# Designing a minibinder against a DUF4232 domain-containing protein

An arginine stands on a β-strand in the middle of this site, offering a binder both a positive charge and a long side chain to lie against. The target is a DUF4232 domain-containing protein from Williamsia sterculiae, and the binder is a 90-residue helical miniprotein. Every structure and binding effect here is computed, not measured.

Target sequence: MTACGSDTSSSSAAPTPVTETVTSTRPAAPDPSTEDSSGGTTATITTTGGDGERCSARDLTGRVRETPNNAAGTTSVELVFINTSGRTCTLHGFPGVSFVGDGNGTQIGAPARRTSGDNDQTITLRANERGTSTVQIAQARNYPDATCRPHQVDGFRVYPPNDTASLFIRYSSATGCESSDVSLLKVTALNG

Starting binder: QSYYDYLSSYQLEDLLRFIEKNGLTKEQTQTFFKEFVSAFQRYYREFMEKVGDDEEESEEDLFELFENAFYNFILEGMLEEVRELARRNQ

Modelled complex:
């Protein structure tokens, strides 16, 4: 009876309710006609990483710092971020982290899940100051090969908290899983 | 400094293979290489002026930071130009 196609169009039009993912705590100025007095400083600073605003991927470089943590089936590494820009900026929350591979930025497997825990702190980075986040990496060999589909990785694609731009951090000492059903990565919030 | 150290994100052989695979002429490839070396040397100098006094980083770690920064800020854009140029050669 129901052998004819499942042409159920997505009955859940999944609306993306957030068109404004800018992390600004200030409302936009309501008066666009006042170009020189009100608009720039109070409302619009939130959009492009002005003075005292969040760090974007363009403000940062980073590296992996390995830790001697050989807990059963996991490896922990630190992502160390350094503010190499000429401006002070802030970080708050969890970076987006995924493995990438194939020499071209192809995402390998599922993105990192956030660790549980309440680390609600904003760090302020002046030039050359650091923030860190820890990534816990489950070993791919904990899963059958047919489940994981093991794959070489080149490193991490990392989105600073609340940023849509990313940076690459080289790290090829791990094996990823192509299957997005296997979650290898957990990431902590940024800390100073 | 070996050319492998210059290209830790992409080995030099892989970079050259990428350029040749993208269909650049021999002259275009030579121009790219000259520009790459110049950009690498200039950015290394600028990066080390900003970050080189960091006592928390070993020399090897500083170079790793530089390599990631160079890739993200300079090389990725140069590779996009290579792809664009190759497309026009076809």
């Amino acid at each position: 009876m129901t052998a004819c196609g499942s042409d159920t169009s997505s009955s859940s039009a999944a609306p993306t309710p957030v068109t404004e993912t800018v992390t600004s705590t200030r409302p936009a100025a309501p008066d666009p006609s006042t170009e020189d007095s009100s608009g720039g400083t109070t409302a619009t600073i939130t959009t492009t990483g002005g003075d005292g605003e969040r760090c974007s991927a363009r403000d940062l470089t980073g590296r992996v710092r390995e830790t001697p943590n050989n807990a059963a089936g996991t490896t922990s590494v630190e992502l160390v971020f350094i503010n190499t820009s000429g401006r002070t900026c802030t970080l708050h929350g969890f970076p987006g982290v995924s493995f990438v591979g194939d020499g071209n930025g192809t995402q390998i497997g599922a993105p990192a899940r956030r660790t549980s825990g309440d680390n609600d702190q904003t760090i302020t980075l002046r030039a050359n100051e650091r923030g860190t986040s820890t990534v816990q990496i489950a070993q791919a060999r904990n899963y059958p090969d047919a489940t994981c589909r093991p794959h070489q990785v080149d490193g991490f694609r990392v989105y600073p908290p609340n940023d849509t731009a990313s940076l690459f951090i080289r790290y090829s000492s791990a094996t990823g899983c192509e299957s997005s059903d296997v979650s290898l990565l957990k990431v902590t919030a940024l800390n100073g | 400094q070996s050319y492998y150290d210059y290209l830790s994100s992409y080995q030099l052989e892989d970079l050259l293979r990428f350029i040749e695979k993208n269909g650049l002429t021999k002259e275009q490839t030579q121009t790219f290489f000259k520009e790459f070396v110049s950009a690498f040397q200039r950015y290394y100098r600028e990066f080390m002026e900003k970050v080189g006094d960091d006592e928390e980083e070993s020399e090897e770690d500083l170079f790793e930071l530089f390599e990631n920064a160079f890739y993200n800020f300079i090389l990725e854009g140069m590779l996009e130009e290579v792809r664009e140029l190759a497309r026009r050669n076809q």

That arginine is the target's R63. The binder's third helix lies across it and the neighboring strand at L167–R170, while the acidic loop before that helix faces the target's R130. Mutations are always in the binder, and each round is compared with the best design so far.

## Helix 3 and the acidic loop

Round 1, Q30→K/R42→K/F63→P/F73→R, is strongly disfavored by the calculation, which finds no reliable binding mode. Of these residues only F73 has a steady contact, against the target's R58. An arginine there may be repelled, and a proline inside helix 3 may distort it.

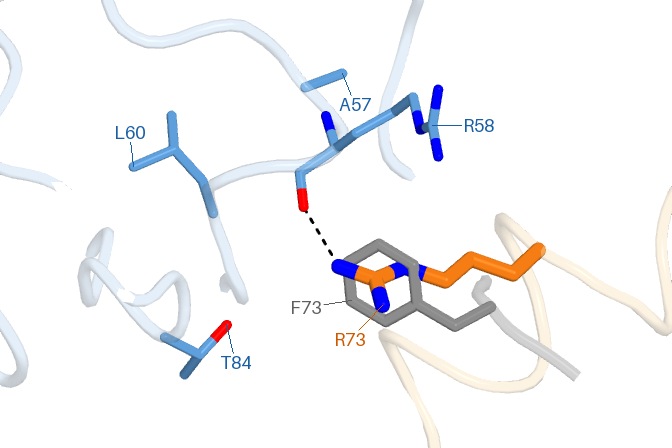
F73→R near target A57, R58 and L60, with the old side chain gray, the new one orange and target residues blue. These views use one predicted model apiece and draw its polar contacts as dashes; the description keeps to bonds found in a majority of the models.

With D61→L/E64→D/L65→M/A69→L in round 2, predicted affinity is far lower, and the complex is no longer well defined. Binder D61 normally forms a salt bridge with target R63, which leucine cannot do. L65 nestles against the target's G62, R63 and I82, and A69 against T61, so reshaping them may also spoil a close fit.

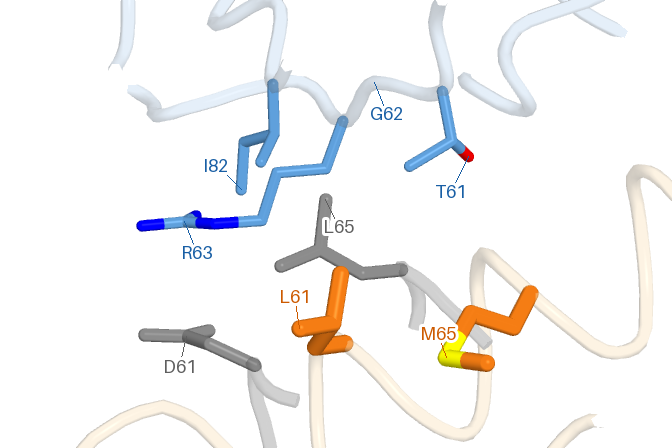
L65→M and D61→L laid onto the earlier pose, near target T61, G62, R63 and I82.

Round 3 tries Q11→Y/E57→F and is much inferior by the score, with no convincing placement. Q11 has no lasting contact, whereas the loop residue E57 bridges the target's R63 and R130. Losing that negative charge is the likelier cause.

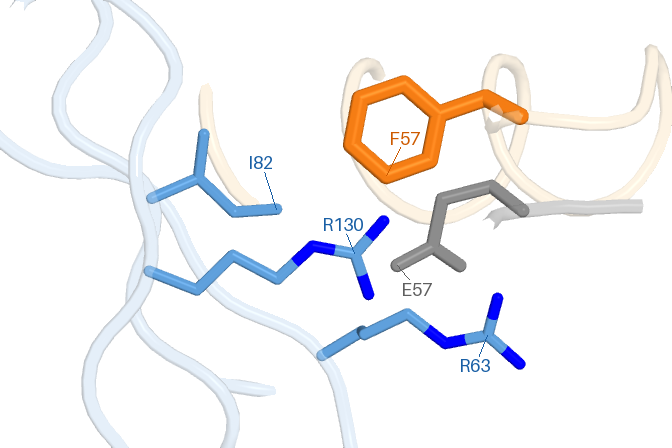
E57→F near target R63, I82 and R130.

The calculation heavily disfavors E64→S/E67→M in round 4 and cannot settle on a pose. In the starting design, E64 grazes target R63, V64 and R170, and E67 pairs with R170. Removing both acids probably weakens attraction to this basic patch.

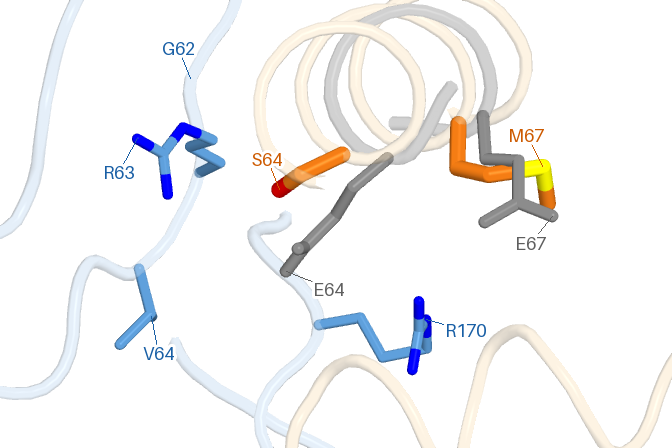
E64→S and E67→M laid onto the earlier pose, near target R63, V64 and R170.

For round 5, L65→I/F73→R, predicted affinity is again much lower, and the docking is uncertain. Isoleucine branches close to the backbone and may not fill leucine's place over target G62 and I82. Arginine again faces target R58, however, so either mutation could be responsible.

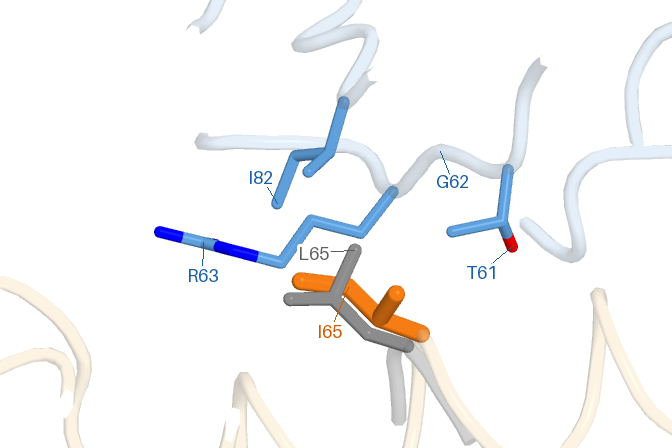
L65→I laid onto the earlier pose, near target T61, G62, R63 and I82.

K50→E/E64→Q/E67→A/N72→I, in round 6, is far inferior by the score and yields no trustworthy complex. The acids near target R170 go again, and the charge reverses at K50, which hydrogen-bonds to the backbone of target T84. Isoleucine also lacks the polar group of N72, which hydrogen-bonds to the backbone of target F168.

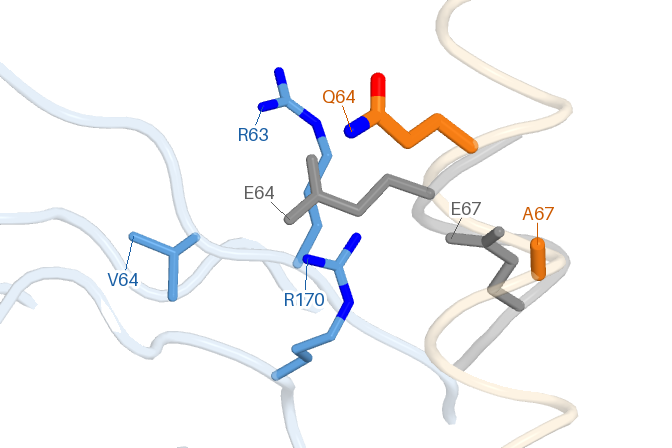
E64→Q and E67→A laid onto the earlier pose, near target R63, V64 and R170.

Round 7 brings N72→M/F73→V, which the calculation sharply disfavors, leaving the binder's position unresolved. Methionine is a poor hydrogen-bonding partner for the target's F168 backbone, and valine offers target R58 much less surface than a ring. The starting design remains the best so far.

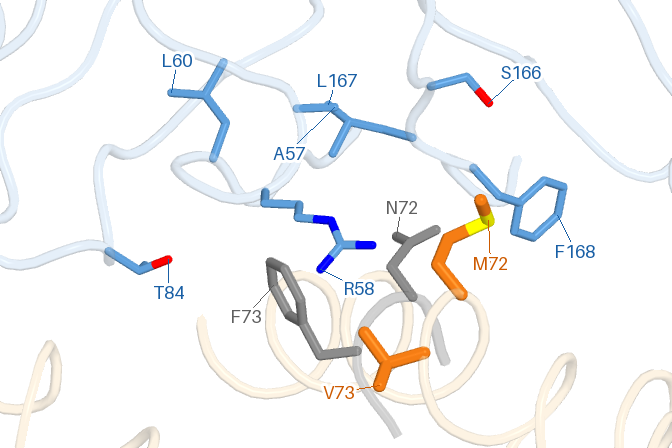
N72→M and F73→V near target R58, L60, L167 and F168.

## The flanks at target T84, N104 and F168

In round 8, V51→F/D54→S/Y71→R/L79→F is favored by the calculation and becomes the best design so far, in a different pose. V51 only skims target T84 and N128, but F51 rests against both. F79 reaches target G103 and N104, where L79 had no steady contact. R71 lies against target F168 as the tyrosine did, possibly adding a cation–π interaction, while S54 gives up the salt bridge to R130. A broader contact surface plausibly outweighs that loss, though no mutation can be credited alone.

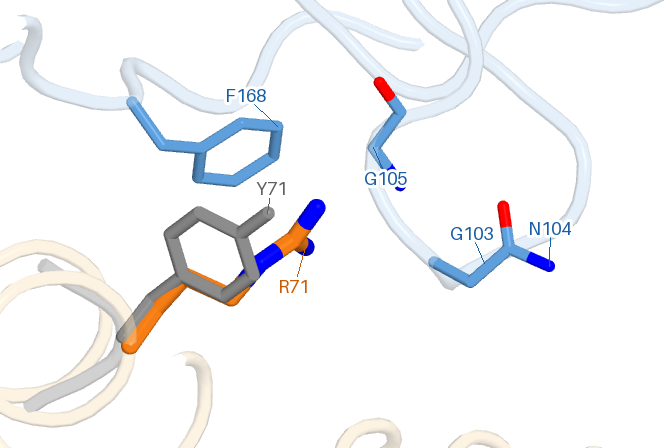
Y71→R with the old binder laid onto the new pose, near target N104 and F168.

Predicted affinity is far lower for F51→A/R71→Q in round 9, with no dependable pose. Alanine is too short to cover target T84 and N128, and glutamine has neither a ring nor a charge to set against F168. At least one of these contacts seems important.

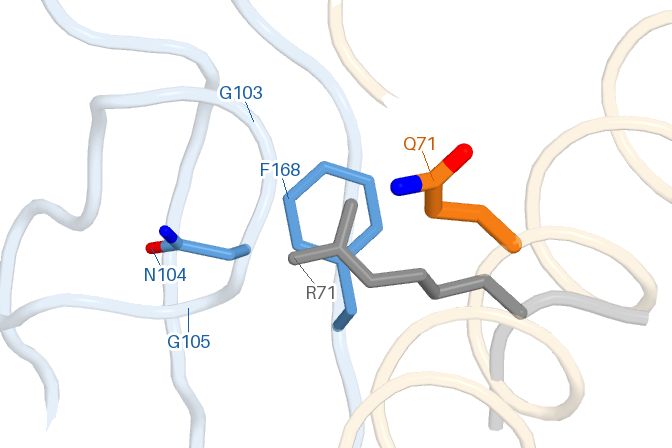
R71→Q laid onto the earlier pose, near target N104 and F168.

## Helix 2 and the target's strands

Round 10 makes the single mutation F40→Y, which is superior by the score and is carried forward. Neither side chain at this helix 2 position touches the target consistently. The pose shifts, but the contacts do not explain the gain.

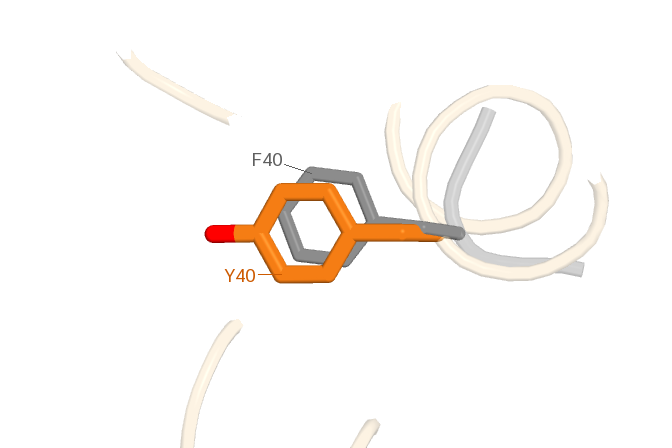
F40→Y, with no target residue close enough to be drawn.

F18→L/L65→M/N72→Y/F79→N is strongly disfavored by the calculation in round 11, and no clear binding mode emerges. Binder F18 and F79 both now lean on target N104, and both rings are removed. L65 also changes shape, and tyrosine may be too bulky for the place N72 occupies beside target L167 and F168.

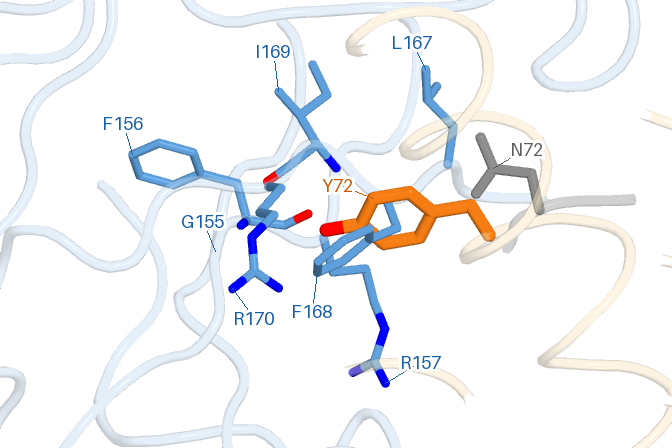
N72→Y laid onto the earlier pose, near target L167, F168 and I169.

## Target R63, R130 and their neighbors

Round 12, E56→D/D61→E, leaves predicted affinity about unchanged and is not kept. The shorter D56 only brushes target R130, losing the salt bridge of E56, while E61 maintains the pairing with R63. As the pose shifts, binder E81 gains a salt bridge with target R26.

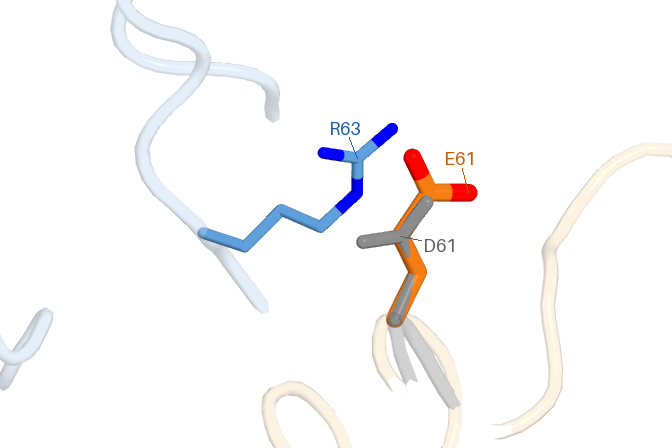
D61→E with the old binder laid onto the new pose, beside target R63.

In round 13, Y10→W/L65→Q/R71→S/F79→S is greatly inferior by the score, and the complex cannot be modelled with confidence. Glutamine puts a polar group where L65 covers target I82 and its neighbors. The serines are probably too small to reach target F168 and N104, and tryptophan enlarges a residue already touching R170. Any of these could contribute.

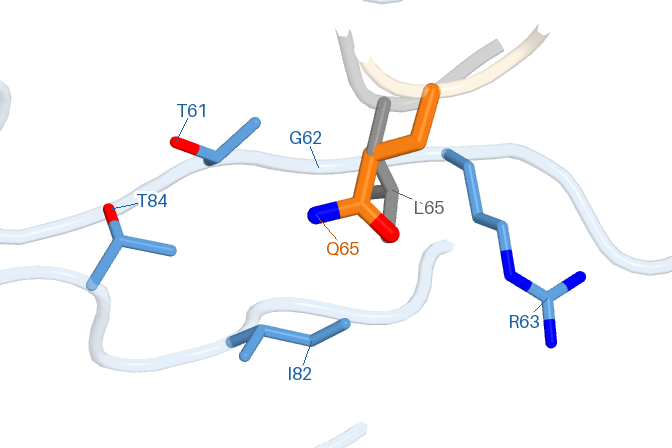
L65→Q laid onto the earlier pose, near target T61, G62, R63 and I82.

D61→E alone, in round 14, is about level by the score, so D61 stays. With a shift in pose, glutamate lies along target R63 and forms a salt bridge just as aspartate does. Either length of acid appears to suit this position.

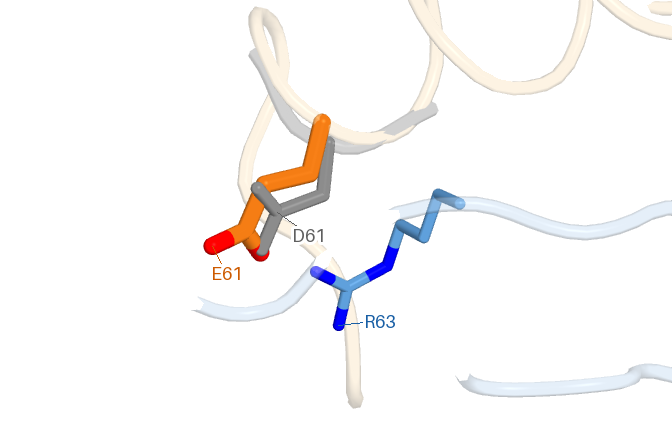
D61→E with the old binder laid onto the new pose, next to target R63.

The calculation favors E56→D/N72→T in round 15, making it the best design so far. T72 keeps the hydrogen bond to the target's F168 backbone and the contact with L167. The pose shifts, binder N68 takes over the packing against F168, and D56 has no stable contact. Since E56→D makes little difference between rounds 12 and 14, the compact, polar threonine is the likelier source of the gain, though it is never tested alone.

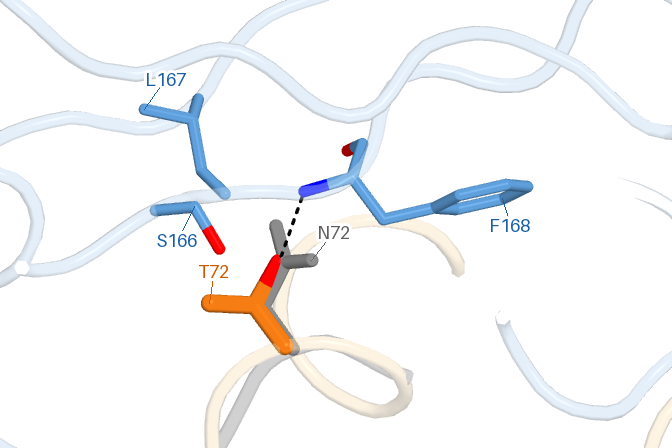
N72→T with the old binder laid onto the new pose, near target S166, L167 and F168.

With Y10→M/A39→E/E46→D/E57→D in round 16, predicted affinity is much lower. D57 still pairs with target R130 but no longer with R63, suggesting that glutamate's reach is needed to span them. M10 hardly meets target R170, where the tyrosine had rested, and the shifted pose brings binder R71 close to that like charge. Positions 39 and 46 have no steady contact before or after.

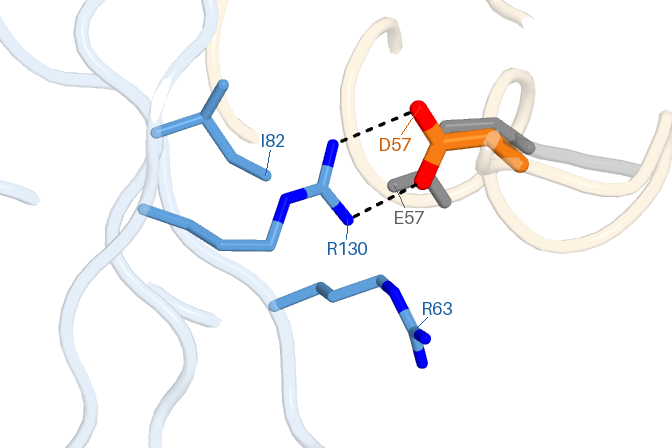
E57→D near target R63, I82 and R130.

## The whole interface

The best design overall comes from round 15 and carries F40→Y/V51→F/D54→S/E56→D/Y71→R/N72→T/L79→F. It is far superior to the start by the score, and its interface is predicted with confidence.

Final binder: QSYYDYLSSYQLEDLLRFIEKNGLTKEQTQTFFKEFVSAYQRYYREFMEKFGDSEDESEEDLFELFENAFRTFILEGMFEEVRELARRNQ

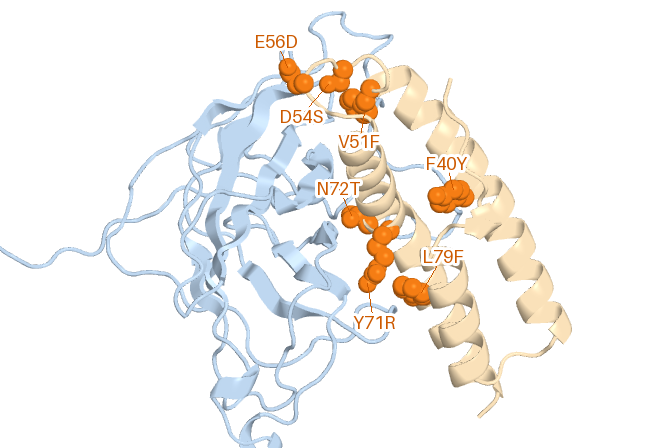
The final complex, with the target pale blue, the binder pale orange and side chains that differ from the start as orange spheres.

## What this target wants

The predictions favor acids around target R63: glutamate at binder position 57, long enough to pair with both R63 and R130, and either acid at 61. The loop's other salt bridges, from 54 and 56, appear dispensable. Beside the acids, the predictions favor leucine at 65, covering target T61–R63 and I82.

Along the neighboring strand, they favor small polar side chains that hydrogen-bond to the target's backbone, namely N68 and threonine or asparagine at 72, with a large side chain such as R71 against target F168. Aromatic binder residues line the edges: Y10 on R170, F18 and F79 on N104, F51 on T84, and F73 on A28 and R58. Tyrosine is preferred to phenylalanine at 40, away from the interface.

The predictions argue against shortening or neutralizing E57, stripping the acids from helix 3, replacing L65, putting large or purely hydrophobic residues at 72, and giving up the edge rings. These warnings all come from combined mutations, so each is less certain for a single position than for the group in which it was tested.